Researcher: What surface does this nanobody cover on its target, a DUF309 domain-containing protein from Bacillales?

The target sequence is MGHSPSGYPPLYVDFLYYFNVKQDYYECHEVLEELWLEEGRERFYQGLLQVAVGLYHFQNGNVGGALKMMRGALDKLSNYPDPVWMGIDLCQVKRRTKEYLEKLEQFQAKPFSFYAFEIQVTDEELRKRVEQRGR

The starting nanobody is EVQLVESGGGLVQAGGSLRLSCAASGRTFSISRMGWFRQAPGKERTFVARIRLRLGITYYADSVKGRFTISRDNAKNTVYLQMNSLKPEDTAIYYCAAKLFSGEPGGPYYWGQGTQVTVSS

Modeller: A mostly helical face, rich in glutamates, with aromatic and aliphatic side chains alongside. The structures and binding effects are all computed, so experiments could tell a different story. Numbering runs sequentially along each chain, without an antibody scheme. Swapped residues always belong to the binder, and the partners they contact to the target.

Researcher: The first trial puts glycine in place of Leu55, leucine in place of Pro105 and aspartate in place of Tyr109. What happens?

Modeller: That is predicted to impair binding greatly, leaving no reliable pose. Leu55 in CDR2 rests against Tyr18 and Glu27, and Pro105 in CDR3 against Trp36, Gln46 and Leu49. Glycine has no side chain to offer, though any of the swaps could be responsible.

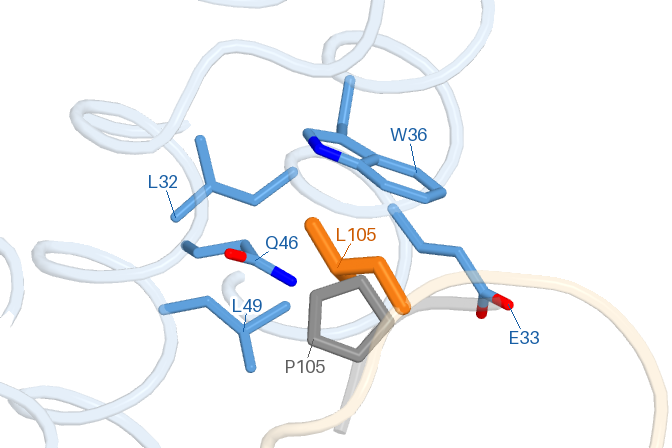
Leucine (new, orange) in place of Pro105 (old, gray), with target residues in blue, including Trp36, Gln46 and Leu49. The close-ups each come from a single predicted structure, whose polar contacts are dashed; the text goes by what most predictions agree on, which may be fewer bonds.

Researcher: What about arginine in place of Ser32, asparagine in place of Arg52 and glutamine in place of Phe101?

Modeller: They are predicted to impair binding severely, with no dependable placement. In the start, Arg52 forms a salt bridge with Glu27, and Phe101 lies against Tyr26, His29, Val53 and Tyr56. Removing both a charge and a ring probably costs too much.

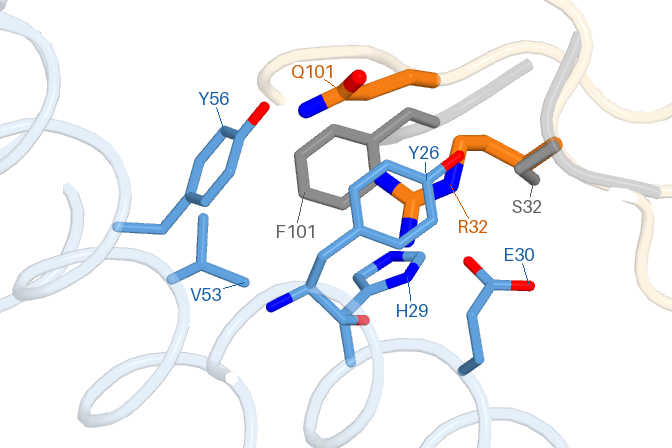
Glutamine in place of Phe101 and arginine in place of Ser32, overlaid on the earlier pose near target Tyr26, His29 and Glu30.

Researcher: And tryptophan in place of both Ile31 and Arg54, with glutamine in place of Ser102?

Modeller: This is also predicted to impair binding greatly, and the pose becomes uncertain. Arg54 pairs with Asp24 and Glu27, whose charges tryptophan cannot balance. Ile31 only grazes Tyr26, while Ser102 bonds to His29 through its backbone.

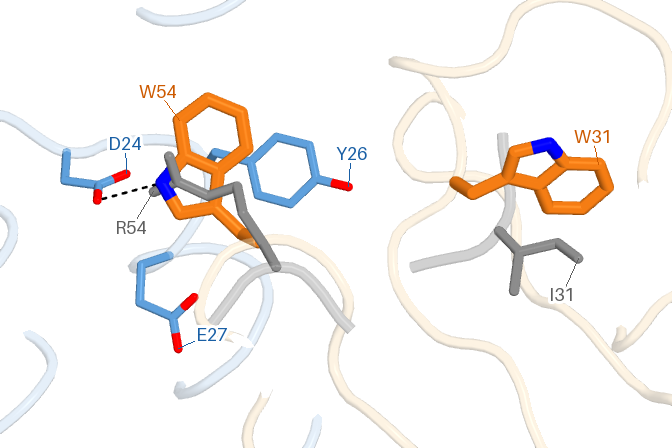
Tryptophan in place of Arg54 and Ile31, beside target Asp24, Tyr26 and Glu27.

Researcher: Suppose we take glycine in place of Leu55 and alanine in place of Pro105?

Modeller: The pair is predicted to impair binding sharply, without a trustworthy pose. Both swaps trim nonpolar side chains that touch the target. The glycine is shared with the first trial, which makes it a suspect.

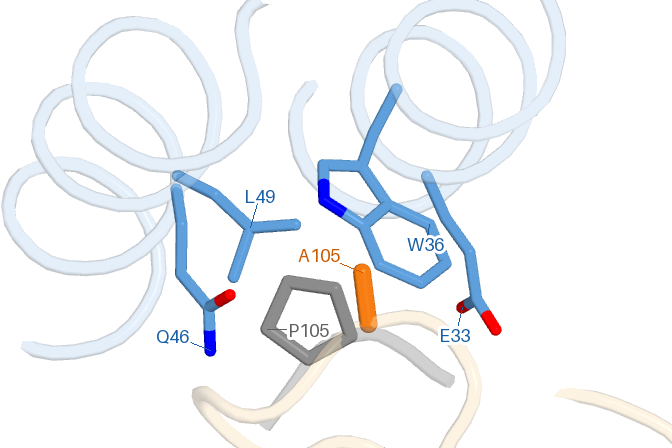
Alanine in place of Pro105, near target Trp36, Gln46 and Leu49.

Researcher: How do phenylalanine in place of Arg33 and leucine in place of Phe101 fare?

Modeller: They are predicted to impair binding heavily, and no convincing complex emerges. Arg33 in CDR1 forms salt bridges with Glu30 and Glu34, which phenylalanine cannot make. Leucine remains hydrophobic but lacks the flat face that may suit the target's rings.

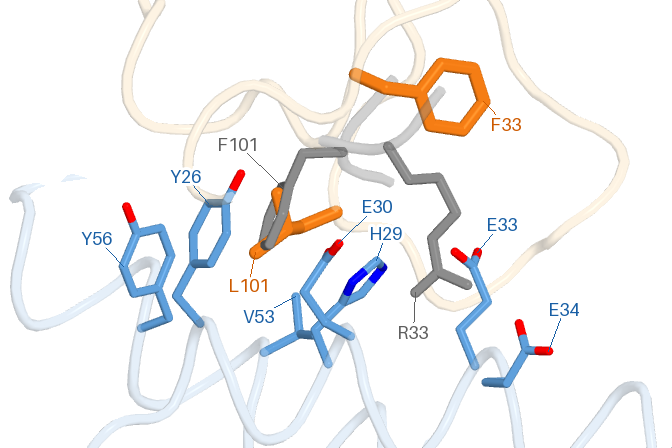
Leucine in place of Phe101 and phenylalanine in place of Arg33, near target Tyr26, Glu30, Glu34 and Tyr56.

Researcher: What of alanine in place of both Pro105 and Tyr109?

Modeller: These swaps are predicted to improve binding, and both enter the running best. Ala105 keeps only the Trp36 contact, while the binder's Gly103 gains a backbone hydrogen bond to Gln50. Position 109 has no lasting contact either way, so the gain may come from CDR3 settling differently. Alanine's acceptance at 105 also strengthens the suspicion against glycine at 55.

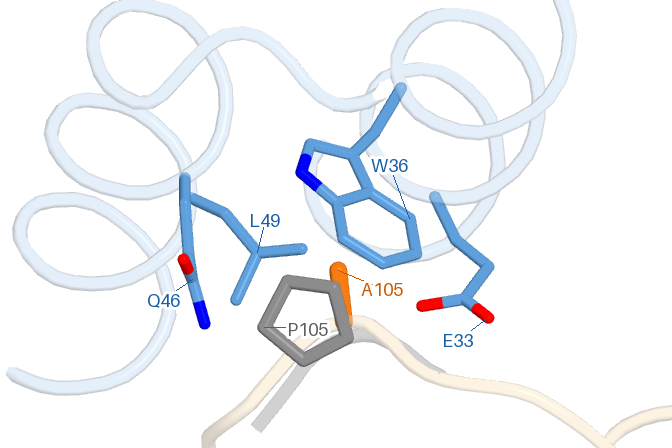
Alanine in place of Pro105, with target Glu33, Trp36 and Leu49.

Researcher: On that design, what about phenylalanine in place of Arg50, proline in place of Leu55 and methionine in place of Ala105?

Modeller: The set is predicted to impair binding greatly, with no reliable pose. It removes the charge Arg50 uses to pair with Glu34, and proline could distort CDR2 where Leu55 meets Glu27.

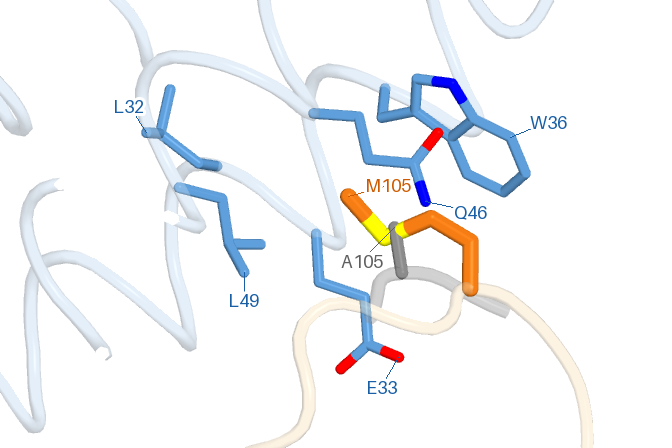
Methionine in place of Ala105, near target Leu32, Trp36 and Leu49.

Researcher: Next come proline in place of Gly103, aspartate in place of Glu104 and leucine in place of Gly106.

Modeller: Together they are predicted to improve binding greatly, and all join the running best. The glycines' backbone bonds to Gln50 and Glu33 give way to packing: Pro103 against Val53, and Leu106 against Glu33, Trp36 and Leu37. Asp104 hydrogen-bonds to His57, whereas Glu104 only skims the surface in the preceding best. The binder's Arg33 gains a salt bridge to Glu33, though its Phe101 loses Val53. A stiffer loop covering more nonpolar surface is a plausible explanation, but no swap is isolated.

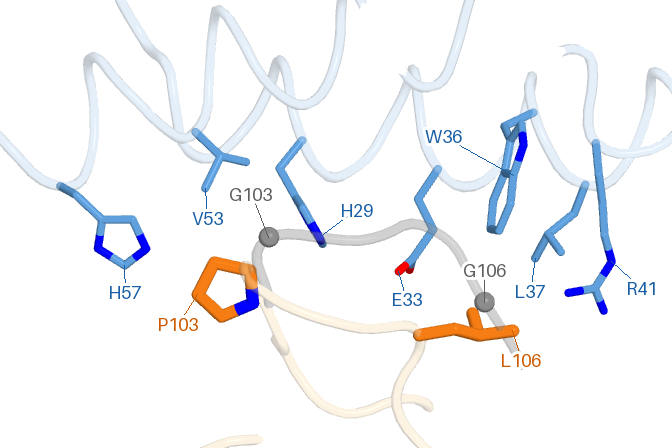
Proline in place of Gly103 and leucine in place of Gly106, with target Trp36, Leu37 and Val53.

Researcher: What happens with tryptophan in place of Ser32 and lysine in place of Arg50?

Modeller: They are predicted to impair binding severely, leaving the pose unresolved. Ser32 now sits against Tyr26 and hydrogen-bonds to Glu30, where tryptophan may not fit. Lysine keeps the charge but may not reach Glu34 as arginine does.

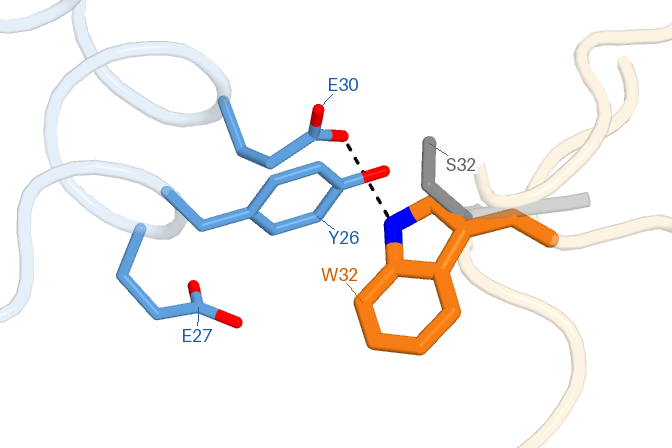
Tryptophan in place of Ser32, beside target Tyr26, Glu27 and Glu30.

Researcher: And glycine in place of Pro103, with aspartate in place of Leu106?

Modeller: This trial is predicted to impair binding. Gly103 only brushes Val53, and the binder's Asp104 loses His57. Asp106 still touches Trp36 and makes a backbone bond to Glu33, but loses Leu37 and brings negative charge to an acidic surface. New polar contacts elsewhere apparently do not compensate.

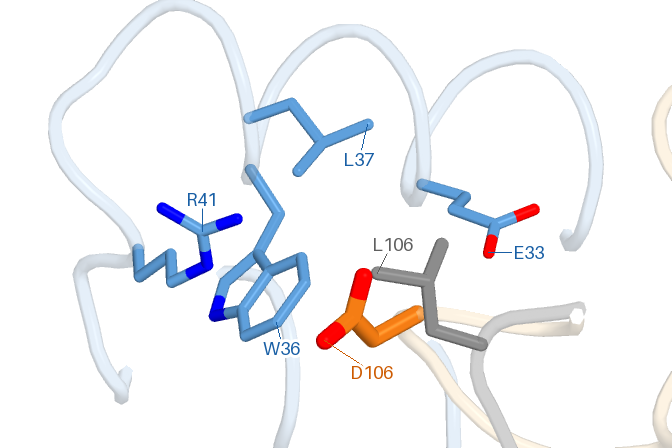
Aspartate in place of Leu106, near target Glu33, Trp36 and Leu37.

Researcher: How about methionine in place of Arg50 and histidine in place of Ser102?

Modeller: The combination is predicted to impair binding. His102 preserves the backbone bond to His29, but Met50 makes no stable contact, and the binder's Pro103 slips off Val53. Losing the Glu34 salt bridge is a likely contributor.

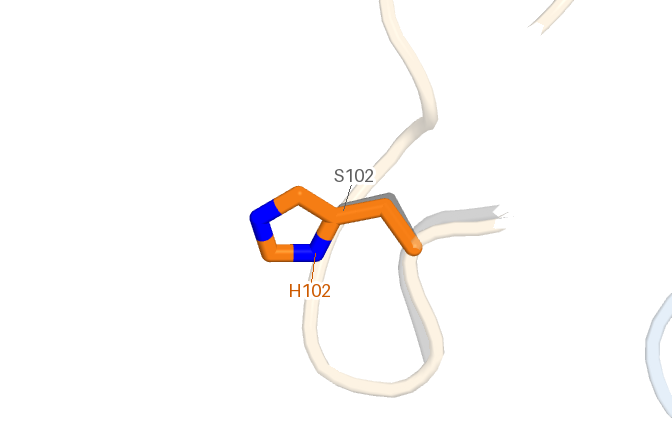
Histidine in place of Ser102, with no target residue close enough to be drawn.

Researcher: What about methionine in place of Arg50, serine in place of Arg54 and asparagine in place of Tyr59?

Modeller: Those are predicted to impair binding greatly, with no credible pose. They strip away the charges facing Glu34, Asp24 and Glu27, along with the tyrosine that now touches Leu11 and hydrogen-bonds to Asp14.

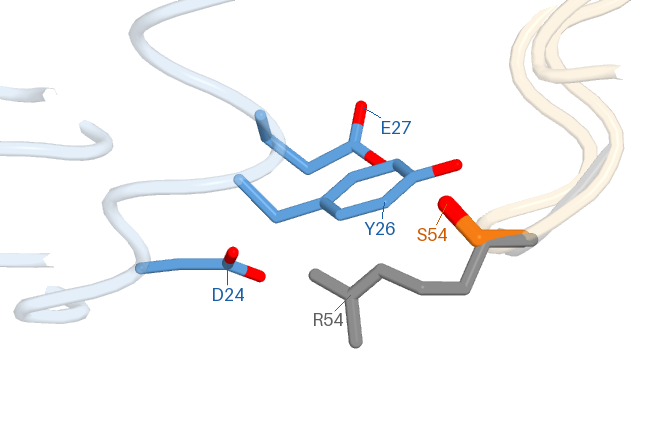
Serine in place of Arg54, overlaid on the earlier pose near target Asp24, Tyr26 and Glu27.

Researcher: Then asparagine in place of Arg33, lysine in place of Arg54 and glycine in place of Pro103?

Modeller: This is predicted to impair binding sharply, and the placement is unreliable. Asparagine cannot replace Arg33's salt bridges to Glu30 and Glu33, lysine may span Asp24 and Glu27 less well, and glycine gives up the ring against Val53.

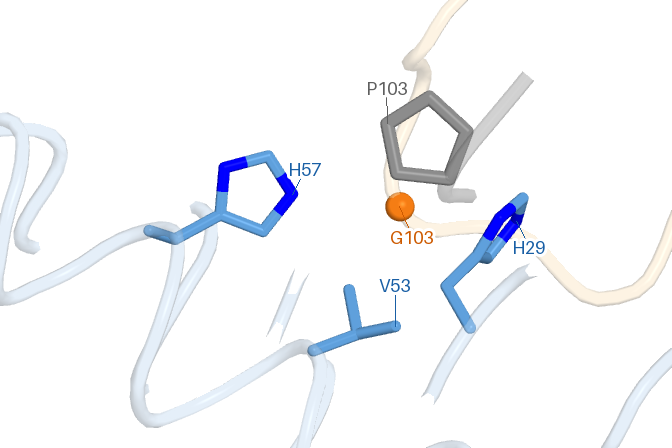
Glycine in place of Pro103, near target His29, Val53 and His57.

Researcher: What do arginine in place of Lys99, phenylalanine in place of Ala105 and glutamate in place of Gly107 do?

Modeller: They are predicted to improve binding, so the running best takes them all. Positions 99 and 105 only graze Glu33 before and after, Arg99 also brushes Leu37, and 107 has no persistent partner. These contacts do not explain the gain.

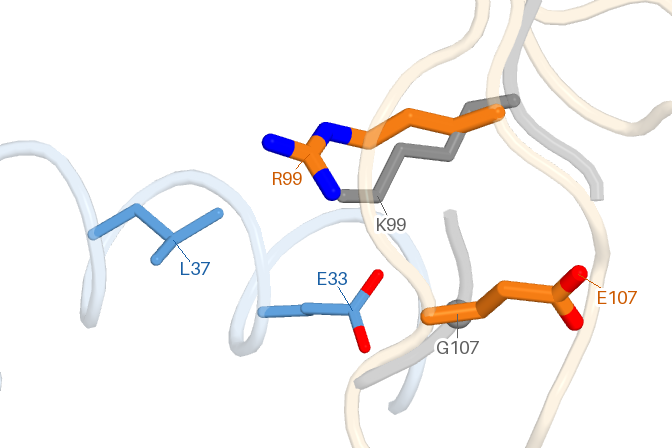
Arginine in place of Lys99 and glutamate in place of Gly107, near target Glu33 and Leu37.

Researcher: Now take phenylalanine in place of both Arg50 and Leu106, and glutamate in place of Asp104.

Modeller: The change is predicted to impair binding. Phe106 keeps leucine's partners, and Glu104 retains His57 while adding a salt bridge to Lys68. Phe50 still lies against Glu34 but cannot pair with its charge, which may outweigh that addition.

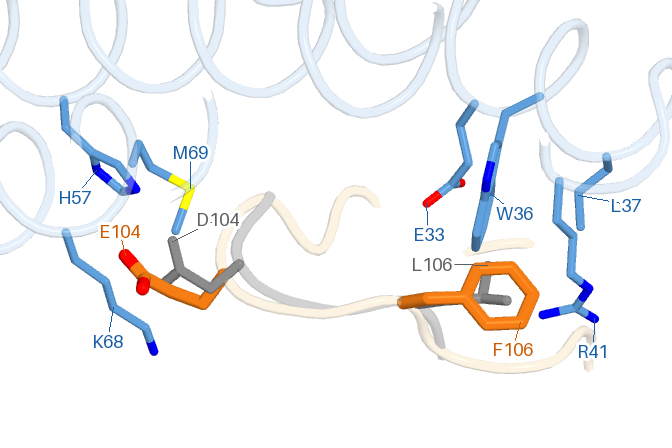
Phenylalanine in place of Leu106 and glutamate in place of Asp104, with target Trp36, Leu37, His57 and Lys68.

Researcher: And lysine in place of Arg33, with glycine in place of Glu107?

Modeller: That pair is predicted to impair binding. Lys33 keeps the salt bridges to Glu30, Glu33 and Glu34 but loses arginine's packing against Glu30. Gly107 gains a backbone bond to Glu33, while the binder's Pro103 shifts from Val53 to His57. Charge alone may be insufficient at 33, though the glycine could equally matter.

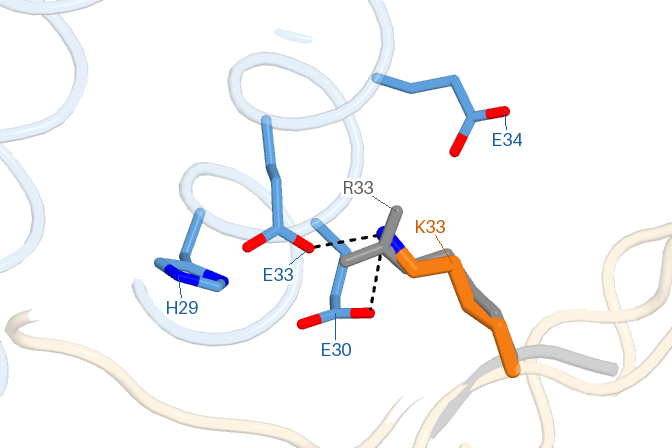
Lysine in place of Arg33, beside target Glu30, Glu33 and Glu34.

Researcher: What about leucine in place of Phe101, threonine in place of Asp104 and tryptophan in place of Phe105?

Modeller: They are predicted to impair binding heavily, with no dependable pose. The ring against Tyr26, His29 and Tyr56 goes, as does the aspartate bonded to His57. Both trials with leucine at 101 fare badly, although it never comes alone.

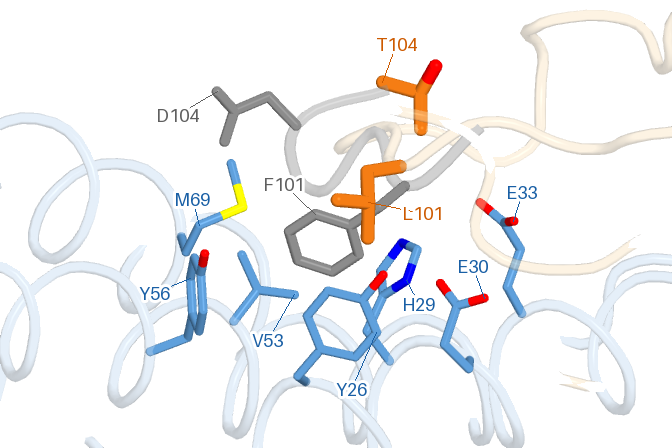
Leucine in place of Phe101 and threonine in place of Asp104, overlaid on the earlier pose near target Tyr26, His29 and Tyr56.

Researcher: How do tyrosine in place of Arg50 and lysine in place of Leu106 fare?

Modeller: These are predicted to impair binding greatly. Tyr50 hardly reaches Glu34, and Lys106 loses leucine's hold on Glu33, Trp36 and Leu37. The binder's Phe105 moves against Trp36 and Leu49, apparently without making up the loss. Even on this acidic face, positive charge seems useful only where it finds a partner.

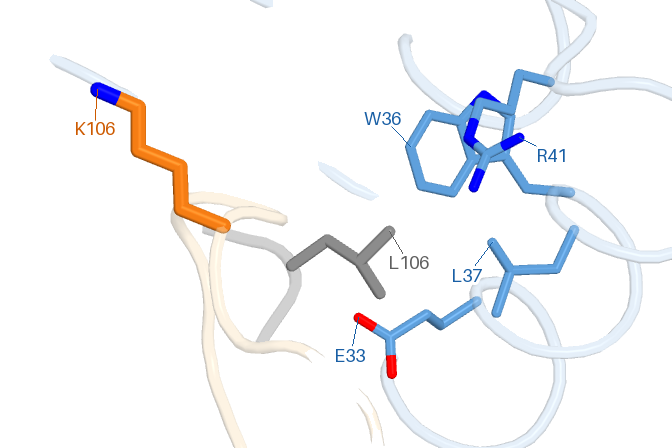
Lysine in place of Leu106, near target Glu33, Trp36, Leu37 and Arg41.

Researcher: Which design comes out best overall?

Modeller: The one carrying Arg99, Pro103, Asp104, Phe105, Leu106, Glu107 and Ala109, all in CDR3. Its modelled interface is confident, and it is predicted to bind far better than the start.

Its sequence is EVQLVESGGGLVQAGGSLRLSCAASGRTFSISRMGWFRQAPGKERTFVARIRLRLGITYYADSVKGRFTISRDNAKNTVYLQMNSLKPEDTAIYYCAARLFSPDFLEPAYWGQGTQVTVSS

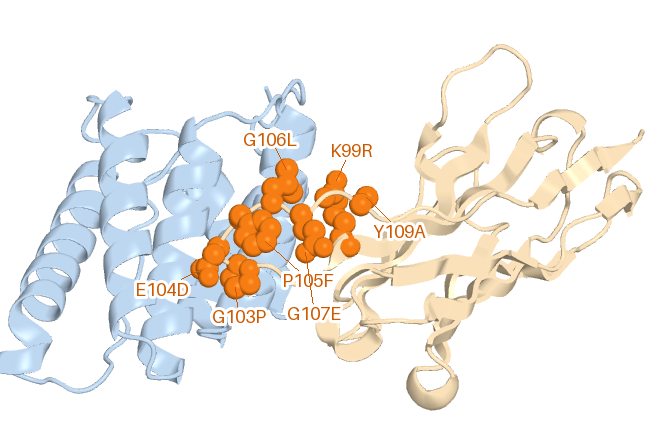
The whole final complex, with the target pale blue, the binder pale orange and side chains that differ from the start as orange spheres.

Researcher: So what does this target want from a binder?

Modeller: The predictions favor arginines facing its acidic residues: binder Arg33 against Glu30, Glu33 and Glu34, Arg50 against Glu34, Arg52 against Glu27, and Arg54 against Asp24 and Glu27. Beside them, they favor a small polar Ser32 near Glu30 and Leu55 resting on Glu27.

In CDR3 they favor an aromatic ring at 101 against Tyr26, His29 and Tyr56, proline at 103 against Val53, aspartate at 104 bonding to His57, and leucine at 106 over Trp36 and Leu37. Ser102 contributes through its backbone.

Since swaps always come in groups, each preference is an inference. The predictions argue against replacing those arginines, even with lysine, and against shrinking Phe101, returning 103 to glycine, or putting a charge at 106.